# An antibody Fv against a bacterial DUF4250 domain

Our binder covers a largely helical surface of a small bacterial protein, the DUF4250 domain-containing protein. That surface offers an exposed tyrosine, neighbouring acidic side chains and a hydrophobic patch rich in leucine.

Here is the target: MDITHLEQLSSETLLGIVNEKLRLTCSSQAALFYELDIDKQLLESKLGDIGYHYDAISNQYKNPK

And here is the starting antibody Fv: VH: QVQLVQSGAEVKKPGSSVKVSCKASGGTISDFAVSWVRQAPGQGLEWMGWIFLYIDRINYAQKFQGRVIITADESSNTAYMELNSLKSEDTAVYYCAKTRGSYGSSGSRSGSRALDIWGQGTMVTVSS VL: DIVLTQTPLSLPVSLGDQASISCRSSQSLVNIFGNTKLHWYLQKPGQSPKLLIYKASNRASGVPDRFSGSGSGTDFTLKISRVEAEDLGVYFCSQTLSTKSYTFGAGTKLELK

Folding the sequences together gives this model.
Amino acid sequence: MDITHLEQLSSETLLGIVNEKLRLTCSSQAALFYELDIDKQLLESKLGDIGYHYDAISNQYKNPK
Amino acid sequence: QVQLVQSGAEVKKPGSSVKVSCKASGGTISDFAVSWVRQAPGQGLEWMGWIFLYIDRINYAQKFQGRVIITADESSNTAYMELNSLKSEDTAVYYCAKTRGSYGSSGSRSGSRALDIWGQGTMVTVSS
Amino acid sequence: DIVLTQTPLSLPVSLGDQASISCRSSQSLVNIFGNTKLHWYLQKPGQSPKLLIYKASNRASGVPDRFSGSGSGTDFTLKISRVEAEDLGVYFCSQTLSTKSYTFGAGTKLELK
Repeated sequence: MDITHLEQLSSETLLGIVNEKLRLTCSSQAALFYELDIDKQLLESKLGDIGYHYDAISNQYKNPK
Repeated sequence: QVQLVQSGAEVKKPGSSVKVSCKASGGTISDFAVSWVRQAPGQGLEWMGWIFLYIDRINYAQKFQGRVIITADESSNTAYMELNSLKSEDTAVYYCAKTRGSYGSSGSRSGSRALDIWGQGTMVTVSS
Repeated sequence: DIVLTQTPLSLPVSLGDQASISCRSSQSLVNIFGNTKLHWYLQKPGQSPKLLIYKASNRASGVPDRFSGSGSGTDFTLKISRVEAEDLGVYFCSQTLSTKSYTFGAGTKLELK
């Protein structure tokens, strides 16, 4: 799926893309941002809007309960 | 500000190898990706590969696969590029450069792989 | 590999002129997040390249606002509103769409008439 702008992606779609990369090809948050080459502040703002934050232990963005 | 200082010019014979160093100051070499780019006399720029120690990854341009070895040593804060089996066509200025999108930057809006700081260049001349 | 074609290869100007340099890509430089991976460098005689514009339109630190970048997809333009002597040199466009392959245009030499 071609997405033209980060701000036009839903937070849920972004979460799915990011966590898939972290599961399959990016072993850390740093690798994720380098590979995707996206604005960290914007990405984390969008995921934060749905309560998701990076968890280093699982290498996933998670919603702490 | 990060600065990148490269080793001096070298004259090499065909079939030999060269290893160019790139020492960082004002920053830690492992915190950003370092690319190597060369420029033959009167020619354009050619990317050779990058290393990013913090994420333990290296990529080489397909043209240089098997001939180039890029390494870095965190203790000396220095990156290296070794080019083997030299030919006259390898005569060029070799640059190291760091990417703007490296991890550790506090400026998250600067996340890009553009090369924002370049070394002074190292002339390598291959002649028989 | 992605081919970047710059036009013109040589651009003679007088100081104070507006200058415009084109870069055309063989494929779109917009990633799936909508970010454009096209950058501009200036290499003055005897010097290393210096970053001017990143992601098509963002000026690098210390770059005067007379430099502006525009375009999207495959067609990009660098403009200099009033050329100064310090602007002379060779301008390169570059793309970093994939970490596996970066490429550069052949360059545009900005020189005095």

HC and LC mark the binder's heavy and light chains, and numbering is sequential along each chain. All the structures and outcomes we discuss come from computation, not from experiment.

At the outset, target Y34 lies against HC W50, F52, I55 and R113. HC R57 forms a salt bridge with target E35, LC K37 forms one with target D37, and LC F33 rests on the hydrophobic patch. We compare each mutant with the parent sequence, meaning the best design so far.

## 1. HC I55W and HC T99F

We begin with HC I55W in CDR-H2 and HC T99F in CDR-H3, a mutant predicted to bind more weakly. In the parent, I55 packs against target A30, A31 and Y34, while T99 only grazes Y34. Larger aromatics may crowd this area, but the mutant has no reliable pose in which to check.

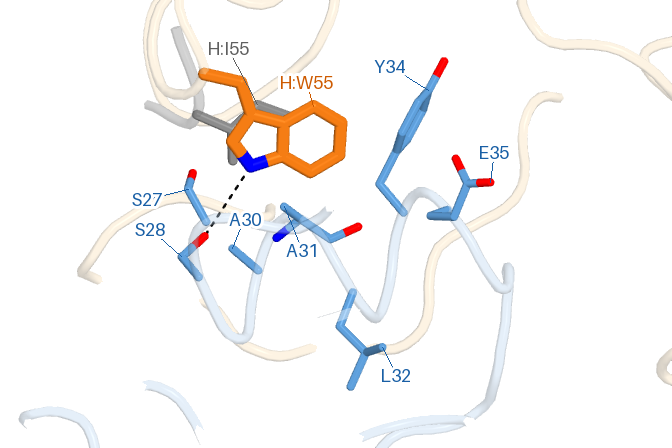
HC I55W near target A30, A31 and Y34, with the old side chain gray, the new one orange and target residues blue. Throughout, dashed lines are the polar contacts of just the one model drawn; the discussion ignores those that don't recur across predictions.

## 2. HC S112P and LC I32S

Weaker binding is also predicted for HC S112P in CDR-H3 with LC I32S in CDR-L1. The backbone of S112 hydrogen-bonds to target D37, and I32 brushes target M1. Proline lacks an amide hydrogen and restricts the backbone, so it could disrupt that bond, although the mutant's placement is too uncertain to tell.

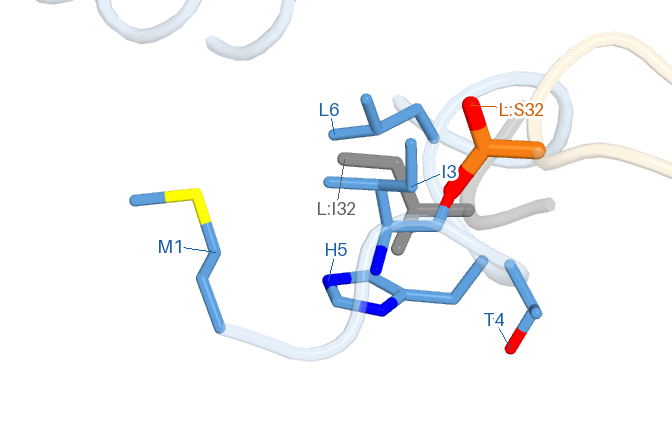
LC I32S beside target M1, I3, T4, H5 and L6.

## 3. HC F52L and HC R109S

With HC F52L in CDR-H2 and HC R109S in CDR-H3, predicted binding is essentially unchanged. Leucine packs on target Y34 as phenylalanine does, suggesting that a ring is not essential here. Position 109 stays at the fringe, near target D39. We keep the parent sequence.

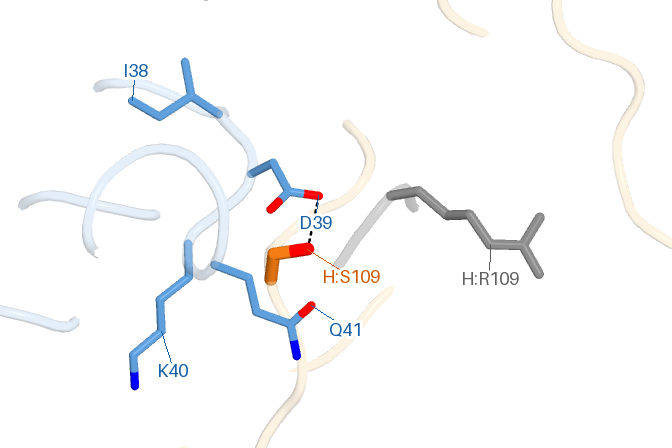
HC R109S near target I38, D39, K40 and Q41, with the old binder superimposed on the new pose.

## 4. LC T99I

The single substitution LC T99I, in CDR-L3, is predicted to bind more tightly. Threonine packs on target Y34 and hydrogen-bonds to E35; isoleucine gives up that bond and packs on both residues. It keeps threonine's branched shape while adding nonpolar surface, which plausibly suits the tyrosine ring and the glutamate's carbon stem.

CDR-H3 gains contacts too: HC S108 meets target F33, and HC S110 hydrogen-bonds to target D37. This mutant becomes the parent sequence.

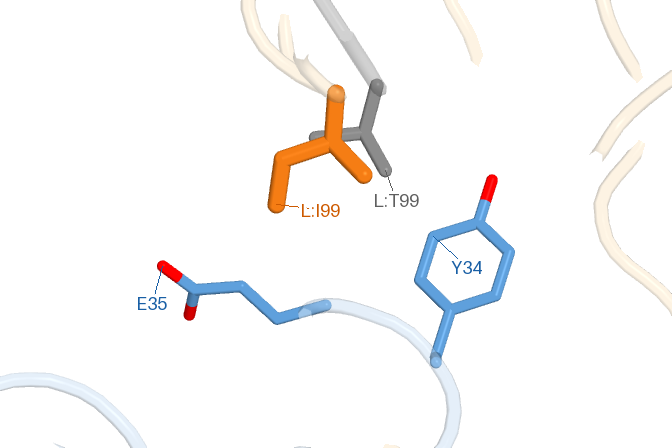
LC T99I beside target Y34 and E35.

## 5. HC F52M and HC R113L

Combining HC F52M with HC R113L, in CDR-H3, gives much weaker predicted binding. Both original residues pack on target Y34, and R113 also touches D37 and hydrogen-bonds to the backbone of Y34 and E35. A leucine side chain cannot supply those bonds. That is a plausible cost, but we have no trustworthy pose and cannot separate the substitutions.

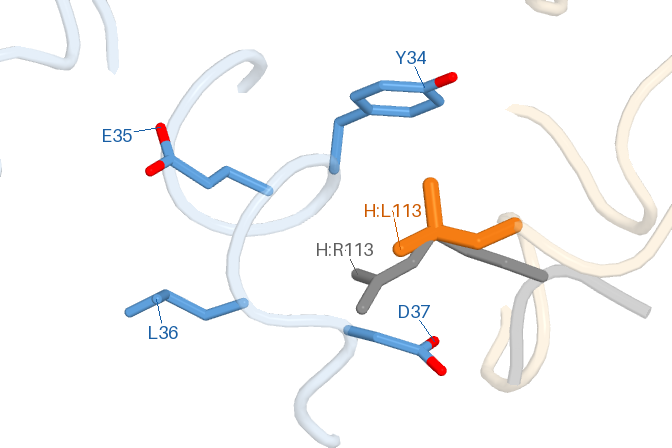
HC R113L near target Y34, E35, L36 and D37.

## 6. LC I99R

LC I99R is predicted to bind far more weakly. We might expect arginine to pair with target E35, yet no dependable pose emerges. Since threonine is accommodated and isoleucine does better, this spot against target Y34 and E35 probably prefers a compact, uncharged side chain.

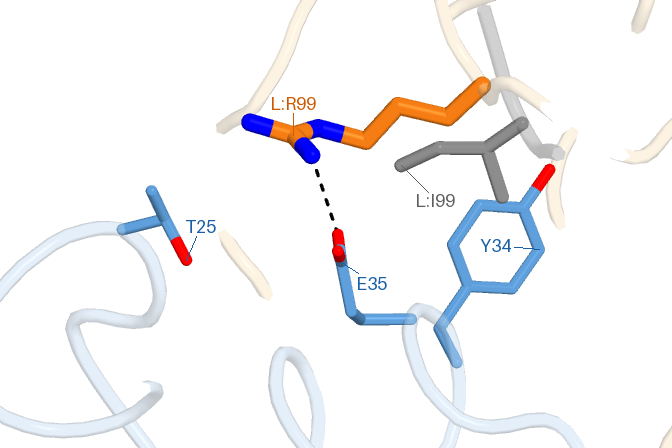
LC I99R near target T25, Y34 and E35.

## 7. HC R57Q and HC Y103W

Next come HC R57Q in CDR-H2 and HC Y103W in CDR-H3, and the prediction is weaker binding. Glutamine loses the salt bridge to target E35 and finds no stable partner. Tryptophan keeps the packing on target F33 and Y34 but loses the tyrosine's hydrogen bond to D37. Either loss could matter.

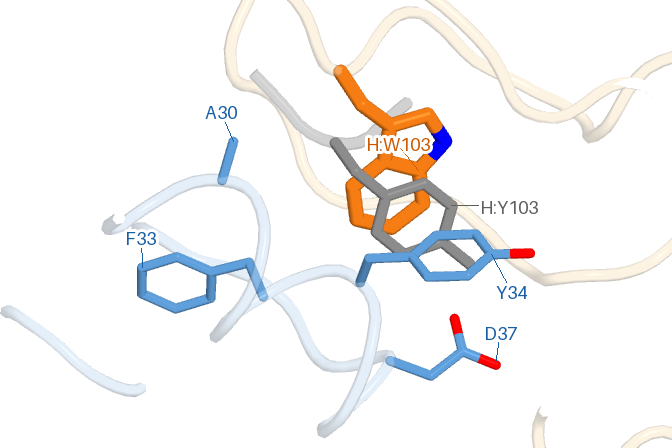
HC Y103W among target A30, F33, Y34 and D37.

## 8. HC Y103W

On its own, HC Y103W is again predicted to bind more weakly. Packing on target F33 and Y34 persists, but the bond to D37 goes, along with the contacts of HC S108 and S110. We can infer that, in this pose, tyrosine's size and hydroxyl help seat CDR-H3.

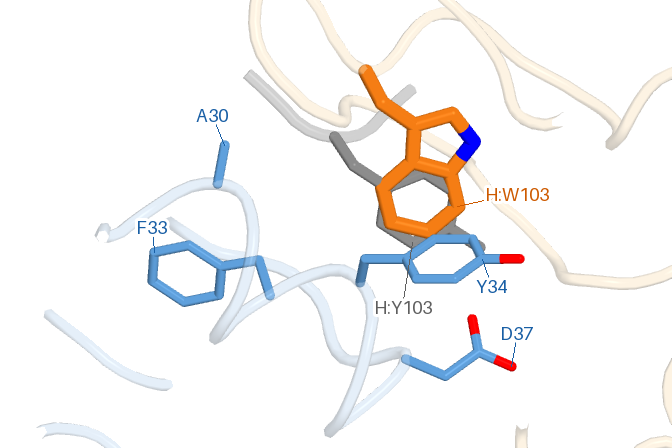
HC Y103W alone, with target A30, F33, Y34 and D37.

## 9. HC G111S and LC F33M

The mutant carrying HC G111S in CDR-H3 and LC F33M in CDR-L1 has weaker predicted binding. Methionine retains contact with target L6, L36 and I38, but loses the phenylalanine's reach to L9 and L14 and its backbone bond with L6. Serine, like glycine, only skims target D37, while HC Y103 loses its bond to that residue. Both loops change, so the cause is ambiguous.

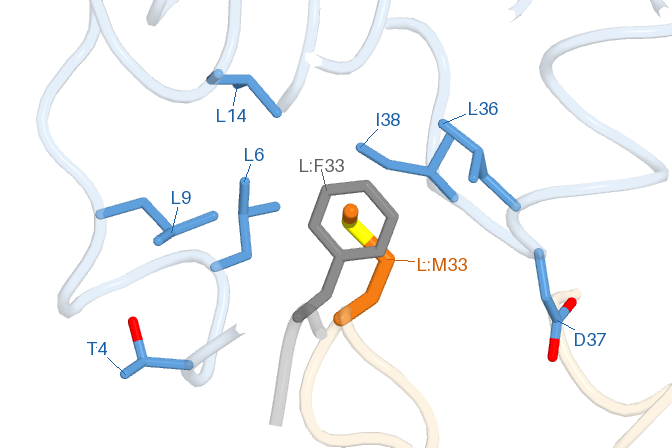
LC F33M beside target L6, L9, L14, L36 and I38.

## 10. HC R57Q and HC G111S

Paired with HC G111S, HC R57Q yields a mutant predicted to bind more weakly. Glutamine trades the salt bridge with target E35 for a hydrogen bond to the backbone of T25. Serine 111 gains a backbone bond to target D37, while HC Y103 leaves target F33. The new bonds apparently do not repay the losses.

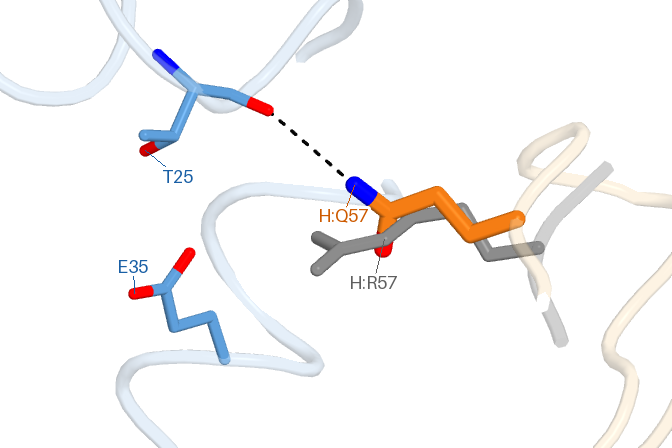
HC R57Q near target T25 and E35.

## 11. HC G111S

HC G111S by itself also weakens predicted binding. Its backbone bonds to target D37, but HC Y103 loses its bond there, HC S110 loses its bond to the D37 backbone, and HC S108 leaves target F33. Glycine may permit a loop shape that serine disfavors. This substitution could therefore account for some of the cost in the previous two mutants.

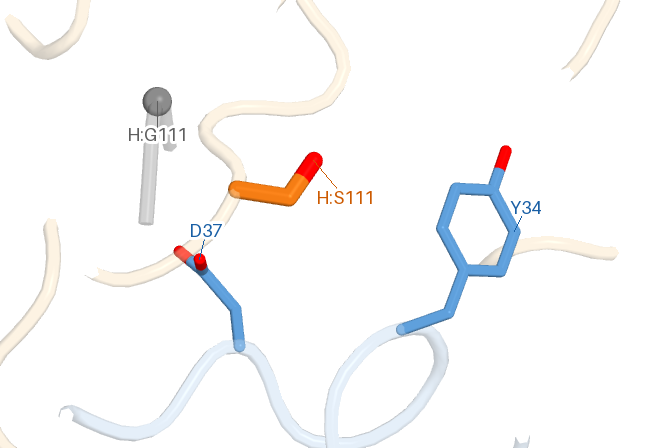
HC G111S near target Y34 and D37.

## 12. HC R57Q and LC F33M

Together, HC R57Q and LC F33M are predicted to bind far more tightly. The pose shifts. Having given up the salt bridge to target E35, Q57 hydrogen-bonds to the backbone of T25 and to both backbone and side chain of S27, and packs on A31. A neutral amide can donate and accept hydrogen bonds, which suits this polar stretch. M33 covers less of the hydrophobic patch than phenylalanine, touching target L6, D37 and I38.

Around them, HC D56 bonds to target S27, HC N59 bonds to target T25, and HC R113 gains a salt bridge with target D37. Some packing by HC A33, Y54 and Y103 is lost. Neither substitution is tested alone, so the credit belongs to the pair, which we carry into the new parent sequence.

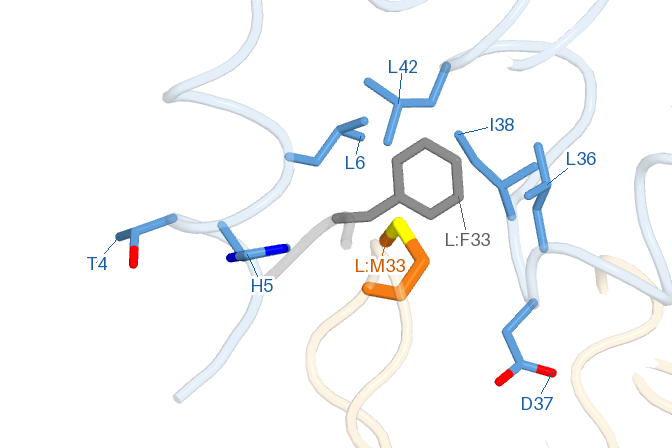
LC F33M beside target L6, D37, I38 and L42.

## 13. HC R109Y and HC R113S

Predicted binding is much weaker for HC R109Y with HC R113S. In the shifted pose, R109 forms a salt bridge with target D39, as R113 does with D37. Tyrosine packs on target Y34 instead, while serine scarcely reaches Y34 and loses the bonds to the target backbone. Removing both positive charges from this acidic loop probably explains much of the drop.

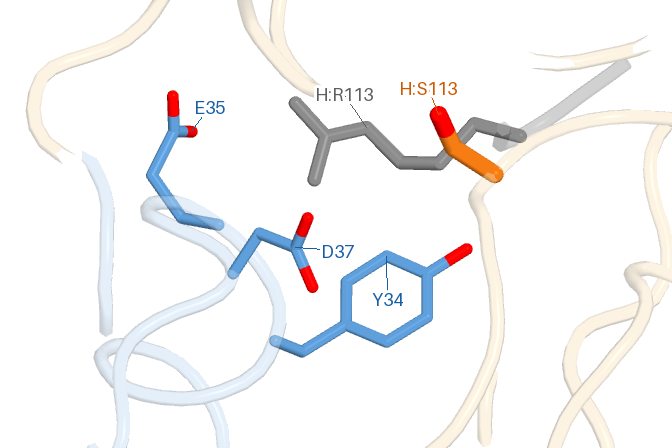
HC R113S near target Y34, E35 and D37.

## 14. LC K37N

LC K37N, in CDR-L1, is predicted to bind more weakly. Lysine forms a salt bridge with target D37, whereas the shorter, neutral asparagine keeps no lasting contact. With no other contact changes, this is our cleanest argument for a positive charge facing D37.

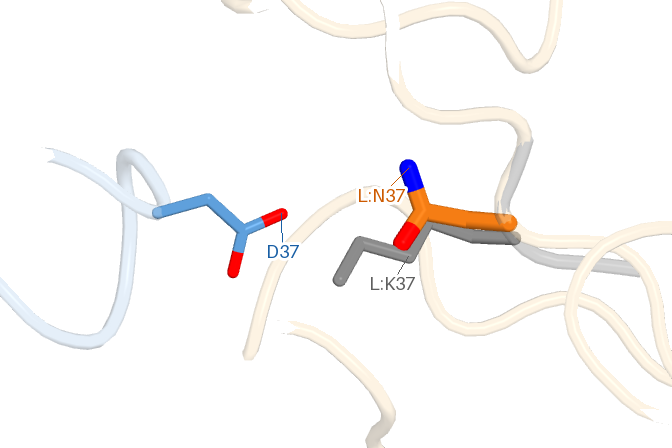
LC K37N opposite target D37.

## 15. HC I55A

Trimming the side chain with HC I55A leads to weaker predicted binding. Alanine still touches target A30 and A31 and gains a backbone bond to S28, but it no longer reaches Y34. HC N59 and LC K100 also let go of target T25. Isoleucine seems to have the bulk needed to span the alanines and the tyrosine.

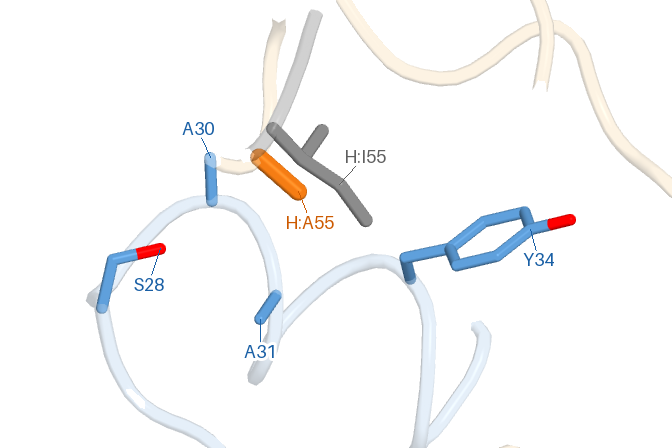
HC I55A beside target S28, A30, A31 and Y34.

## 16. HC N59Q and LC S98K

For HC N59Q in CDR-H2 with LC S98K in CDR-L3, we get far weaker predicted binding. N59 bonds to the backbone of target T25 and S98 to target E35, and neither longer replacement holds a contact. The bonds from HC D56 and Q57 to target S27 vanish as well. This network likely depends on side-chain length, though we cannot say which substitution upsets it.

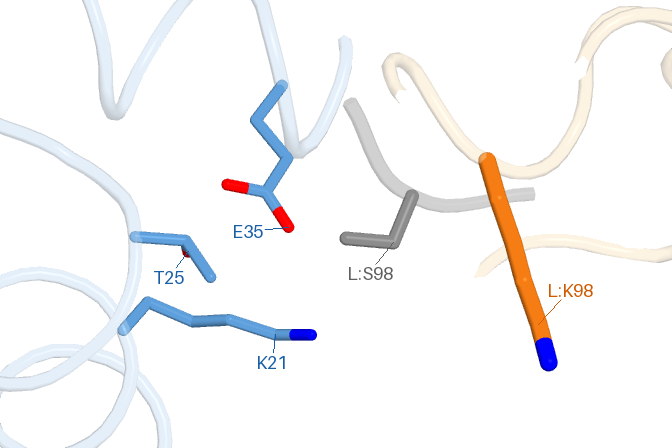
LC S98K near target K21, T25 and E35.

## 17. HC S110E and HC R113F

HC S110E with HC R113F, both in CDR-H3, is predicted to bind more weakly. Phenylalanine preserves packing on target Y34 but loses arginine's hydrogen bonds to the target backbone and its salt bridge to D37. Serine 110 only grazes Y34, and glutamate finds no partner, perhaps because the nearby surface is acidic. HC W50 and LC I99 also lose contact with Y34.

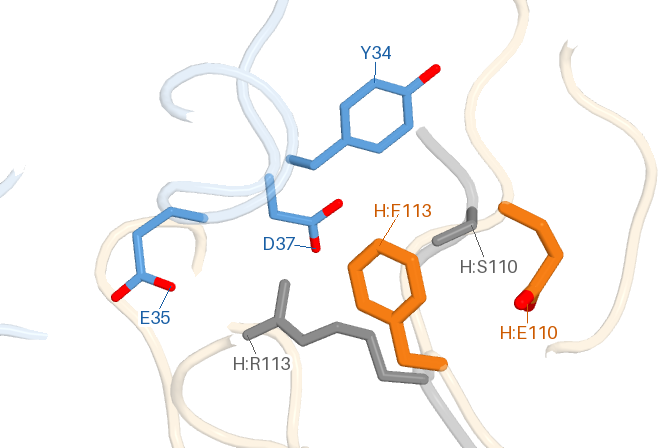
HC R113F and HC S110E near target Y34, E35 and D37.

## What this target wants

The best design is mutant 12, carrying LC T99I, HC R57Q and LC F33M. It has a confidently modelled interface and is predicted to bind far more tightly than the start.

Its sequence is: VH: QVQLVQSGAEVKKPGSSVKVSCKASGGTISDFAVSWVRQAPGQGLEWMGWIFLYIDQINYAQKFQGRVIITADESSNTAYMELNSLKSEDTAVYYCAKTRGSYGSSGSRSGSRALDIWGQGTMVTVSS VL: DIVLTQTPLSLPVSLGDQASISCRSSQSLVNIMGNTKLHWYLQKPGQSPKLLIYKASNRASGVPDRFSGSGSGTDFTLKISRVEAEDLGVYFCSQTLSIKSYTFGAGTKLELK

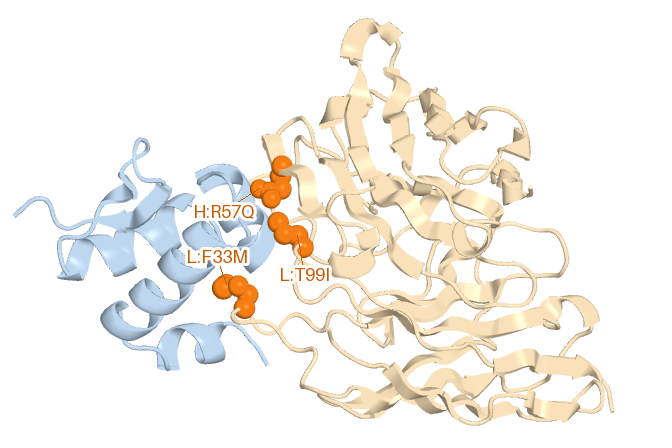
The final complex, with the target pale blue, the binder pale orange and side chains that differ from the start as orange spheres.

The predictions favor nonpolar packing around target Y34, from HC W50, F52 and I55 and LC I99. They favor positive charge facing target D37 and D39, from LC K37 and HC R109 and R113, although the arginines are only ever changed alongside other substitutions. Neutral polar side chains suit the remaining hydrogen bonds: HC Q57 and N59 at target T25 and S27, and LC S98 at target E35. LC I32 and M33 cover the hydrophobic patch around target L6, with M33 favored in combination with HC Q57.

The predictions argue against arginine at LC 99, alanine at HC 55 and asparagine at LC 37. In the earlier pose, they also disfavor tryptophan at HC 103 and serine at HC 111. Above all, they favor keeping Y34 enclosed and the acidic loop paired, and avoiding extra length or bulk where a shorter side chain already reaches its partner.